The target was a chromo domain-containing protein from Bacillus sp. SRB_8.

Target sequence: MNVTEEIKNQFAFDNATFEAEFIVNVKVDSKSQSLVALVKWLGFSETENSWEPLEQVAQDARTLVQEFLIANKTHSLRSQIEVLLEKLMDKSIDVVANQR

Starting minibinder: MSEEEKEEIKILKERLEEALKRLEILLSYKDELLDKQVKRLKKAAENIREQIENGEKSVDYYERVVSAWEKLVEKFEKVLEEKIKEKKKKN

A model of the two together, with the target as the first chain:
Amino acid sequence: MNVTEEIKNQFAFDNATFEAEFIVNVKVDSKSQSLVALVKWLGFSETENSWEPLEQVAQDARTLVQEFLIANKTHSLRSQIEVLLEKLMDKSIDVVANQR
Amino acid sequence: MSEEEKEEIKILKERLEEALKRLEILLSYKDELLDKQVKRLKKAAENIREQIENGEKSVDYYERVVSAWEKLVEKFEKVLEEKIKEKKKKN
């Protein structure tokens, strides 16, 4: 099962509002070319870990992404993750700047 | 383990057993979509029941888990209740 199909299945699962505990790893999904995060779910075993869109995780649980960066200072995708976080903040800043 | 922590663990065990009973009731309705999620939560709850006996994590950790799962069970129950209401209104 590719990551895109796995994300689709877990999205339906996530509508039941499971709580995430921490991010295990981040990778680039080869089909979508976007960042995905491997999420450890609170109270579930590691066999239930699932890949979720990193943008969604950053919007819903920004602290988990920040904690991942703190714990993984030399991760190969660190720069890309930081750019994503800045993009989300810059979107907010751009809206304010366009008003004036 | 303090006497306060022993009492907290006892209460957590009781809450967990109640959640497991509620999950069994949910399974008795044989709902195809809901059963998959209920079975996954039931298995996780059985594993946590064993972990509490072994003292692998803090009391605060188990409180967080049990609380999150009580809310999830409530959501499953509401979904099922709405399905039952819709069937009754149609007939």

All structures and outcomes here were predicted computationally, and none was checked by experiment.

The first variant was Ala44Ser, in the binder's helix 2, where alanine rested against target Phe44. Predicted affinity fell relative to the starting design, which stayed the baseline (the best design so far). Serine still met Phe44, but the binder shifted. A polar hydroxyl probably suited this aromatic surface less well than a methyl group.

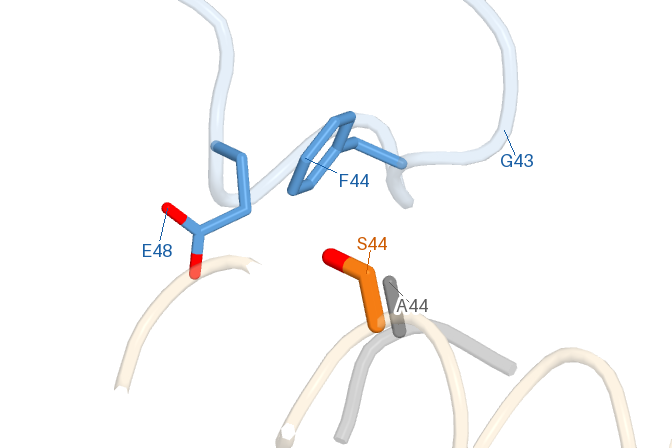
Ala44Ser near target Gly43, Phe44 and Glu48, with the old side chain gray, the new one orange and target residues blue. Dashes in these pictures mark polar contacts in a single prediction; only those that persist from model to model count as bonds in the text.

In Gln37Lys+Leu72Ser, the helix 2 glutamine had touched target Phe13, and the helix 3 leucine had touched target Ala16 and Phe18. The variant was predicted to bind better and became the baseline. Lys37 kept the Phe13 contact and added a salt bridge to target Asp14, while Ser72 hydrogen-bonded to the backbone of target Thr17. Either new polar interaction could have helped anchor this loop-rich stretch.

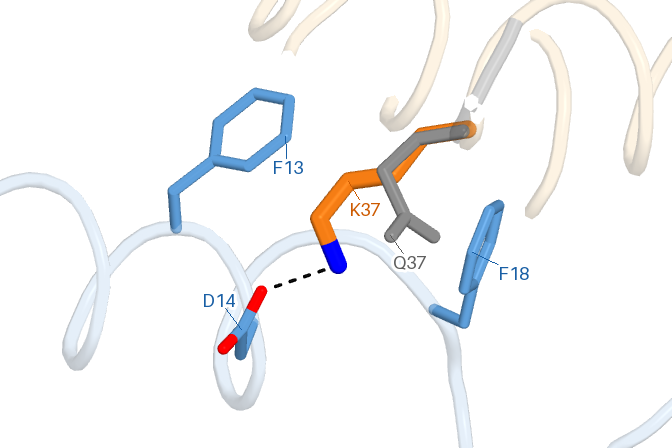
Gln37Lys with target Phe13, Asp14 and Phe18, the old binder superposed on the new pose.

Trp69Phe altered a helix 3 residue that lay against target Gly43 and Phe44 and hydrogen-bonded to the backbone of target Leu42. The target was predicted to be engaged far less well, and tryptophan was retained. Phe69 made no stable contact. In this setting, losing the indole's reach and hydrogen-bond donor likely loosened the hold on that loop.

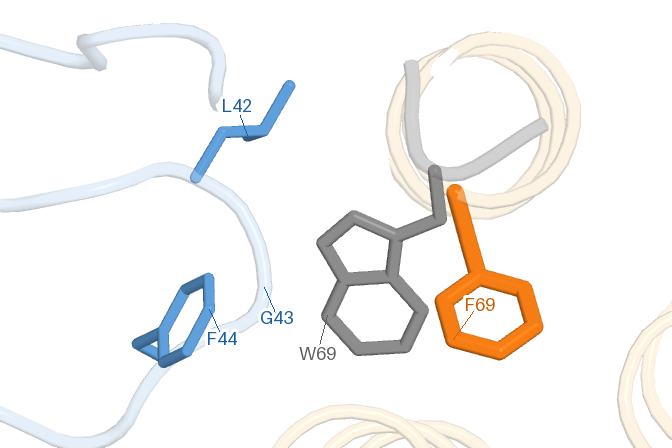
Trp69Phe beside target Leu42, Gly43 and Phe44.

Phe76His replaced a helix 3 ring that nestled among target Phe13, Thr17 and Phe18. Modelled binding was much weaker, so the baseline stood. Histidine found no lasting partner, and binder Ser72 lost its backbone hydrogen bond. The more polar imidazole was probably a poor match for this largely hydrophobic patch.

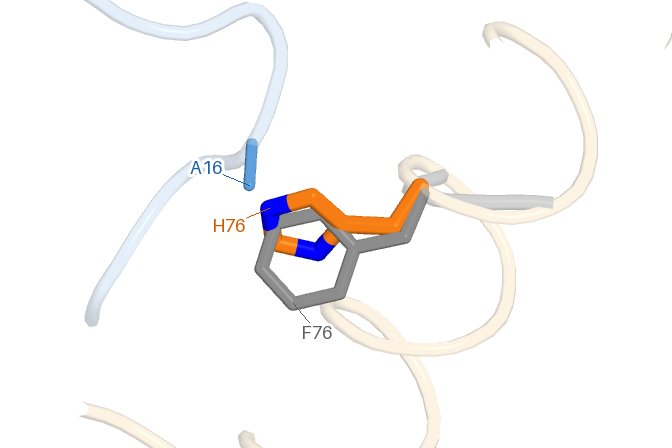
Phe76His near target Ala16, the old binder superposed on the new pose.

Next came Arg40Leu+Leu41Ile+Tyr61Pro+Glu82Tyr. In helix 2, Arg40 had paired with target Glu48 and Leu41 had touched target Phe18 and Phe44. In helix 3, Tyr61 had met target Leu42, while Glu82 had no regular partner. The set was predicted to strongly disfavor complex formation and was dropped. No reliable binding pose emerged. Removing a salt bridge and putting proline in a helix were both plausible causes.

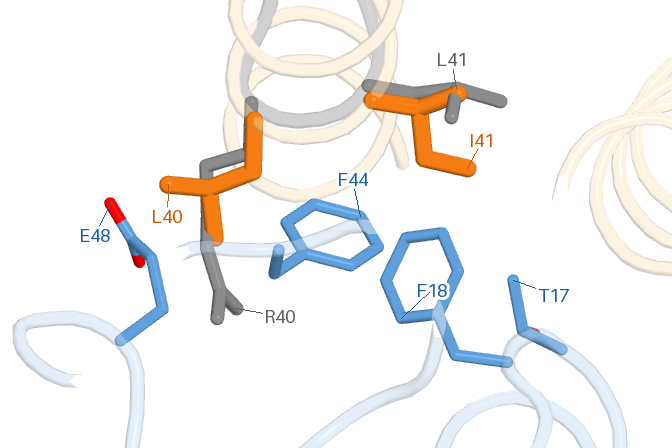
Arg40Leu and Leu41Ile with target Thr17, Phe18, Phe44 and Glu48, the variant overlaid on the earlier pose.

Arg64Asn+Lys75Tyr changed two basic residues in helix 3. Arg64 had formed a salt bridge with target Glu19 and leaned on target Leu42, and Lys75 had hydrogen-bonded to the backbone of target Ala16. The result was a large loss of predicted affinity, leaving the baseline unchanged. The binder moved, and both replacements only grazed the target. Losing two long, charged side chains may have hurt against this acidic protein.

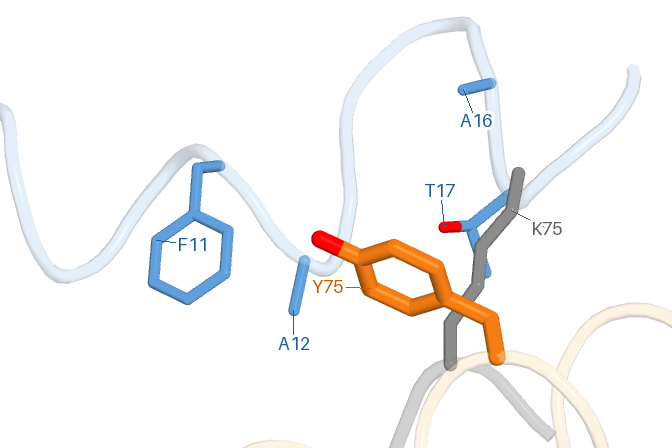
Lys75Tyr near target Phe11, Ala12, Ala16 and Thr17.

In Leu33Val+Trp69Phe+Phe76Ile+Glu82Leu, neither Leu33, in a binder loop, nor Glu82 had made consistent contact. Trp69 had held the target's Leu42–Phe44 loop, and Phe76 had met target Phe13, Thr17 and Phe18. This variant was expected to bind better than the baseline, and all four mutations were carried forward. Phe69 now rested on target Gly43 and Phe44, and Ile76 on Thr17. Binder Leu82 and Leu34 reached target Val3 and Phe11, respectively. Extending hydrophobic contact onto the target's first helix may have helped, though no mutation could be credited individually. Since Trp69Phe alone had fared poorly, its effect apparently depended on the accompanying changes.

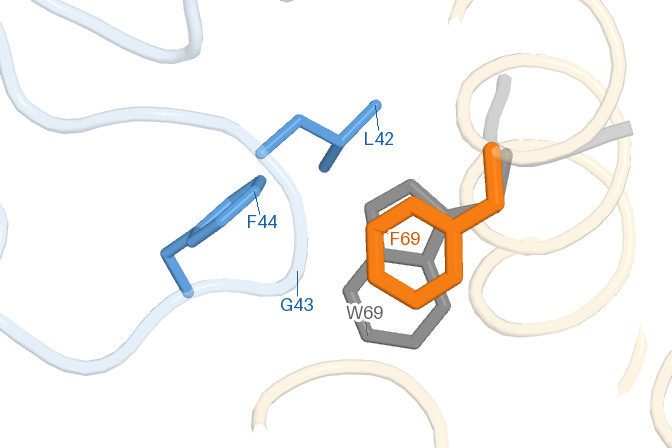
Trp69Phe with target Leu42, Gly43 and Phe44.

Leu34Asp+Leu41Val+Arg64Gln+Leu82Phe altered binder residues that touched target Phe11, Phe44, Leu42 and Val3, respectively. Computed engagement was far poorer, and the variant was set aside. Asp34 and Phe82 had no stable contacts, Val41 met target Phe18 instead of Phe44, and Gln64 only brushed Leu42. Placing a carboxylate where leucine had covered an aromatic ring was one likely cost among several.

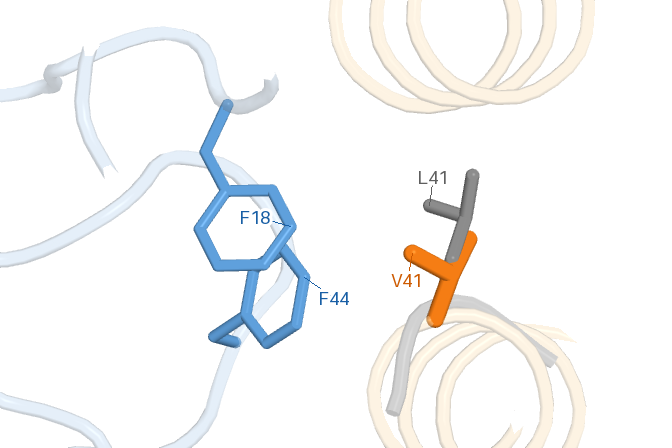
Leu41Val with target Phe18 and Phe44.

Lys37Asn shortened a binder side chain that by now lay along target Phe11 and Thr17 and hydrogen-bonded to Thr17 and the Phe13 backbone. Binding was predicted to be much weaker, so lysine stayed. Asparagine instead hydrogen-bonded to target Asp14 and touched Phe18, while binder Val65 and Phe69 lost contact with target Gly43. Lysine's length and charged tip probably reached partners that a short amide could not.

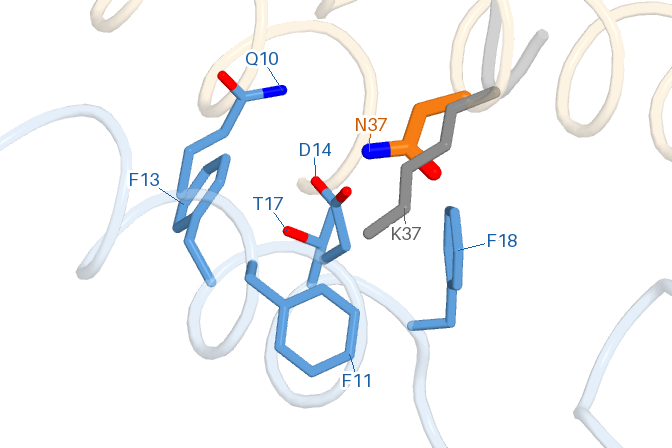
Lys37Asn among target Gln10, Phe11, Phe13, Asp14, Thr17 and Phe18.

Ser72Leu restored the binder's original residue where serine had touched target Thr17 and hydrogen-bonded to its backbone. As modelled, the reversion appeared to strongly disfavor the complex, and it was not kept. Leucine reached target Phe18 and Phe44, but the hydrogen bond disappeared, as did those from binder Lys37 to target Phe13 and Thr17. A small hydroxyl probably allowed a close polar fit that extra hydrophobic bulk could not replace.

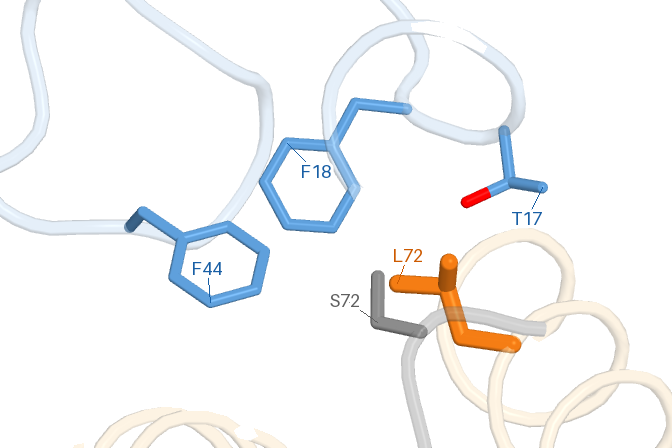
Ser72Leu with target Thr17, Phe18 and Phe44.

Leu34Phe enlarged a residue at the start of the binder's helix 2 that rested on target Phe11. Predicted affinity rose, making this the new baseline. Phe34 touched both Phe11 and target Ile7, and neighboring binder Val33 also reached Ile7. The broader ring likely covered more of the hydrophobic face of the target's first helix.

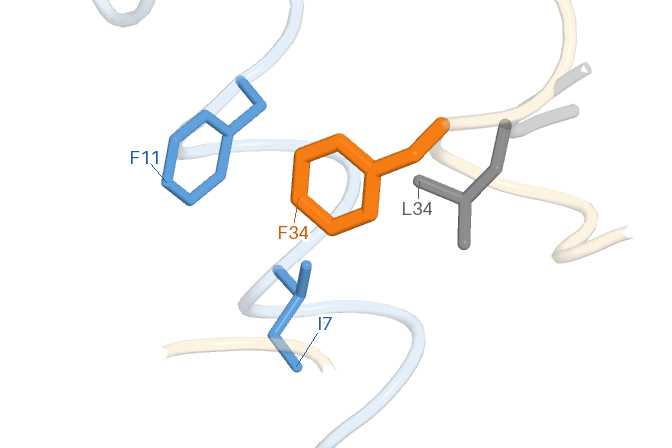
Leu34Phe with target Ile7 and Phe11.

In Leu41Met+Ala68Pro+Lys75Ile+Lys83Ala, binder Leu41 had contacted target Phe18 and Phe44. Along helix 3, Ala68 had met target Glu19, Lys75 had skimmed Ala16 and Thr17, and Lys83 had rested on Ile7. The variant was predicted to bind far worse and was discarded. It could not be placed on the target with confidence. Proline may have disrupted helix 3, although its effect was not separated from the rest.

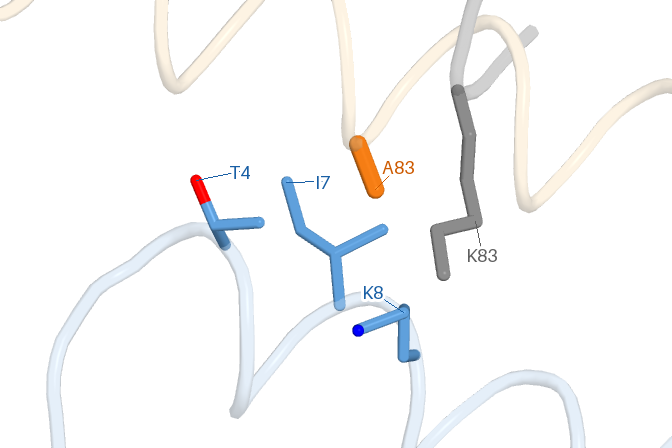
Lys83Ala near target Thr4, Ile7 and Lys8.

Arg40Met+Ile48Glu+Val65Gly+Phe69Ala replaced the binder arginine that bridged target Asp14 and Glu48, plus three hydrophobic residues gathered around target Gly43. Val65 also touched target Leu42, and Phe69 target Phe44. The target was expected to be engaged much less well, and the baseline held. The complex had no trustworthy pose, plausibly because both salt bridges and much of the nonpolar cover for that loop were removed together.

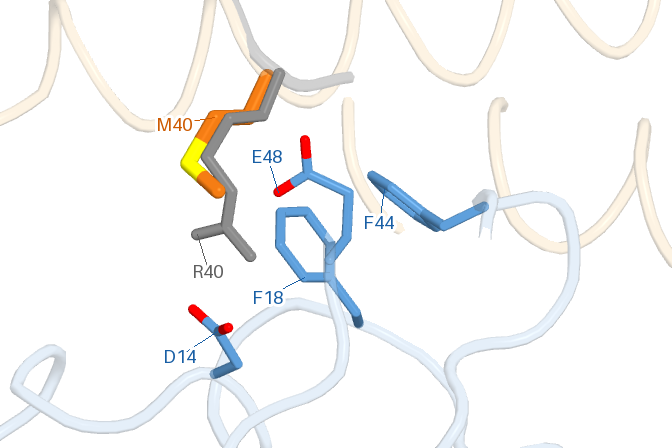
Arg40Met with target Asp14, Phe18, Phe44 and Glu48, the variant overlaid on the earlier pose.

In Val33Trp+Arg40Tyr+Ala44Ile+Lys83Tyr, binder Val33 had touched target Ile7 and Lys8, and Arg40 had made its two salt bridges. Binder Ala44 and Lys83 had met target Phe44 and Ile7, respectively. Modelled binding was far weaker, and nothing was carried forward. The binding arrangement was too uncertain to assign contacts. Crowding by bulkier side chains or loss of positive charge could have been responsible.

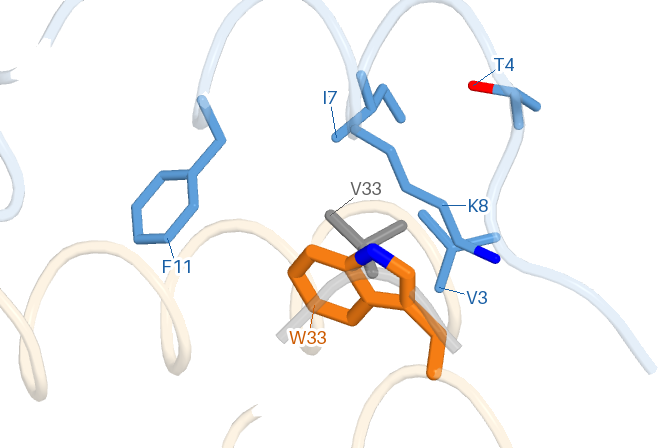
Val33Trp near target Val3, Thr4, Ile7, Lys8 and Phe11.

Phe34Tyr+Arg40Thr+Ala68Thr+Ser72Asn changed the binder's ring on target Ile7 and Phe11, its bridge to Asp14 and Glu48, and its small residues against Glu19 and Thr17. The combination was predicted to work heavily against complex formation and was dropped. The binder shifted, leaving Tyr34 without a stable partner and Asn72 only loosely in contact. Thr40 met target Phe18 and Phe44, and Thr68 hydrogen-bonded to target Glu19, but these apparently did not offset the lost anchors.

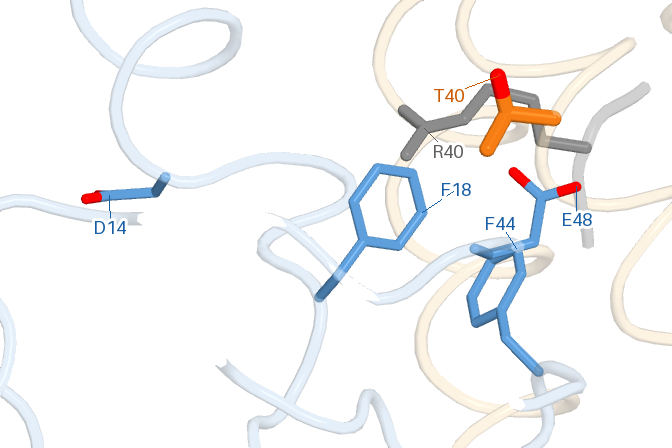
Arg40Thr with target Asp14, Phe18, Phe44 and Glu48.

In Phe34Arg+Ala44Ile+Val65Thr+Ser72Asn, the original binder residues had met target Ile7 and Phe11, Phe44, Leu42 and Gly43, and Thr17, in that order. Predicted affinity dropped sharply, so the baseline remained. No dependable pose was found. Two hydrophobic contact residues had become polar and two small ones had grown, any of which could have spoiled the fit.

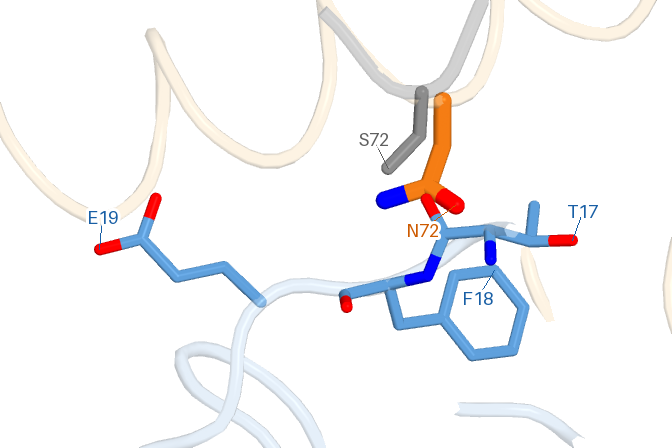
Ser72Asn with target Thr17, Phe18 and Glu19, the variant overlaid on the earlier pose.

Ile76Gln replaced the helix 3 residue that sat against target Thr17. The variant was expected to bind much worse, and isoleucine was kept. Glutamine hardly reached Thr17, the pose shifted, and binder Val33 and Phe34 lost target Ile7. Together with the earlier histidine result, this suggested that the position needed a nonpolar side chain.

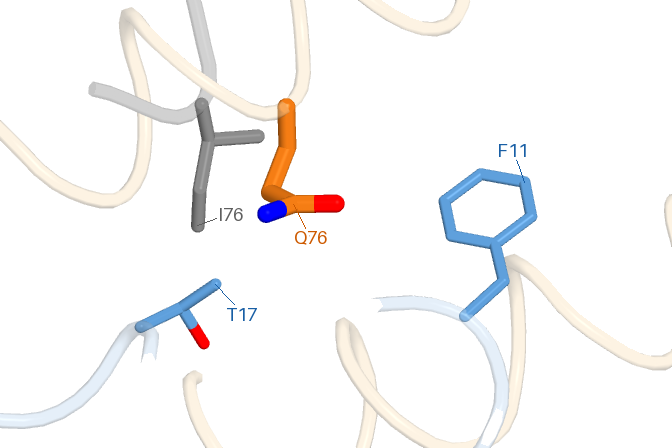
Ile76Gln near target Phe11 and Thr17.

The best design overall was the Leu34Phe variant, which differed from the start by Leu33Val+Leu34Phe+Gln37Lys+Trp69Phe+Leu72Ser+Phe76Ile+Glu82Leu. It was predicted to bind far better than the starting design, with a confidently modelled interface.

Final sequence: MSEEEKEEIKILKERLEEALKRLEILLSYKDEVFDKKVKRLKKAAENIREQIENGEKSVDYYERVVSAFEKSVEKIEKVLELKIKEKKKKN

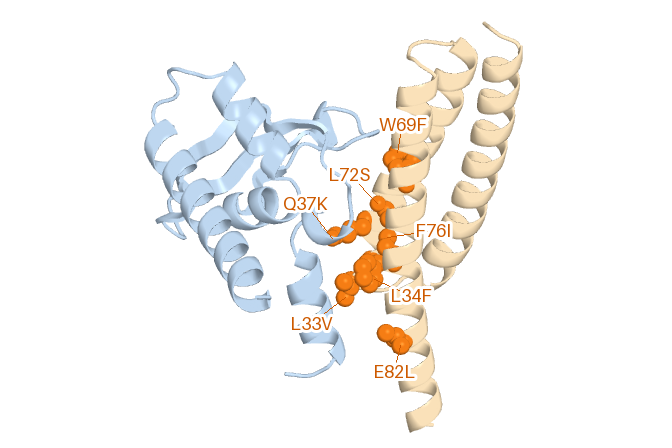
The final complex, with the target pale blue, the binder pale orange and side chains that differ from the start shown as orange spheres.

The predictions favored hydrophobic cover on two target surfaces. On the helix bearing target Ile7 and Phe11, binder position 34 did best with phenylalanine, flanked by Val33, Val79 and Lys83. The target's Leu42–Phe44 loop was enclosed by binder Leu41, Ala44, Ile48, Tyr61, Arg64, Val65 and Phe69. Alanine was preferred to serine at 44, and the choice of ring at 69 depended on the surrounding mutations.

Between these surfaces, the predictions favored a long, basic lysine at binder position 37 for target Thr17 and the nearby backbone, a small serine at 72 for the Thr17 backbone, and a nonpolar residue at 76. Binder Arg40 bridged target Asp14 and Glu48, and every variant replacing it fared badly, though it was never changed alone. Single mutations argued against polar residues at binder positions 44 and 76, shortening Lys37 and enlarging Ser72. Helical prolines and added bulk at Ala44 also looked best avoided, on the weaker evidence of combined mutations.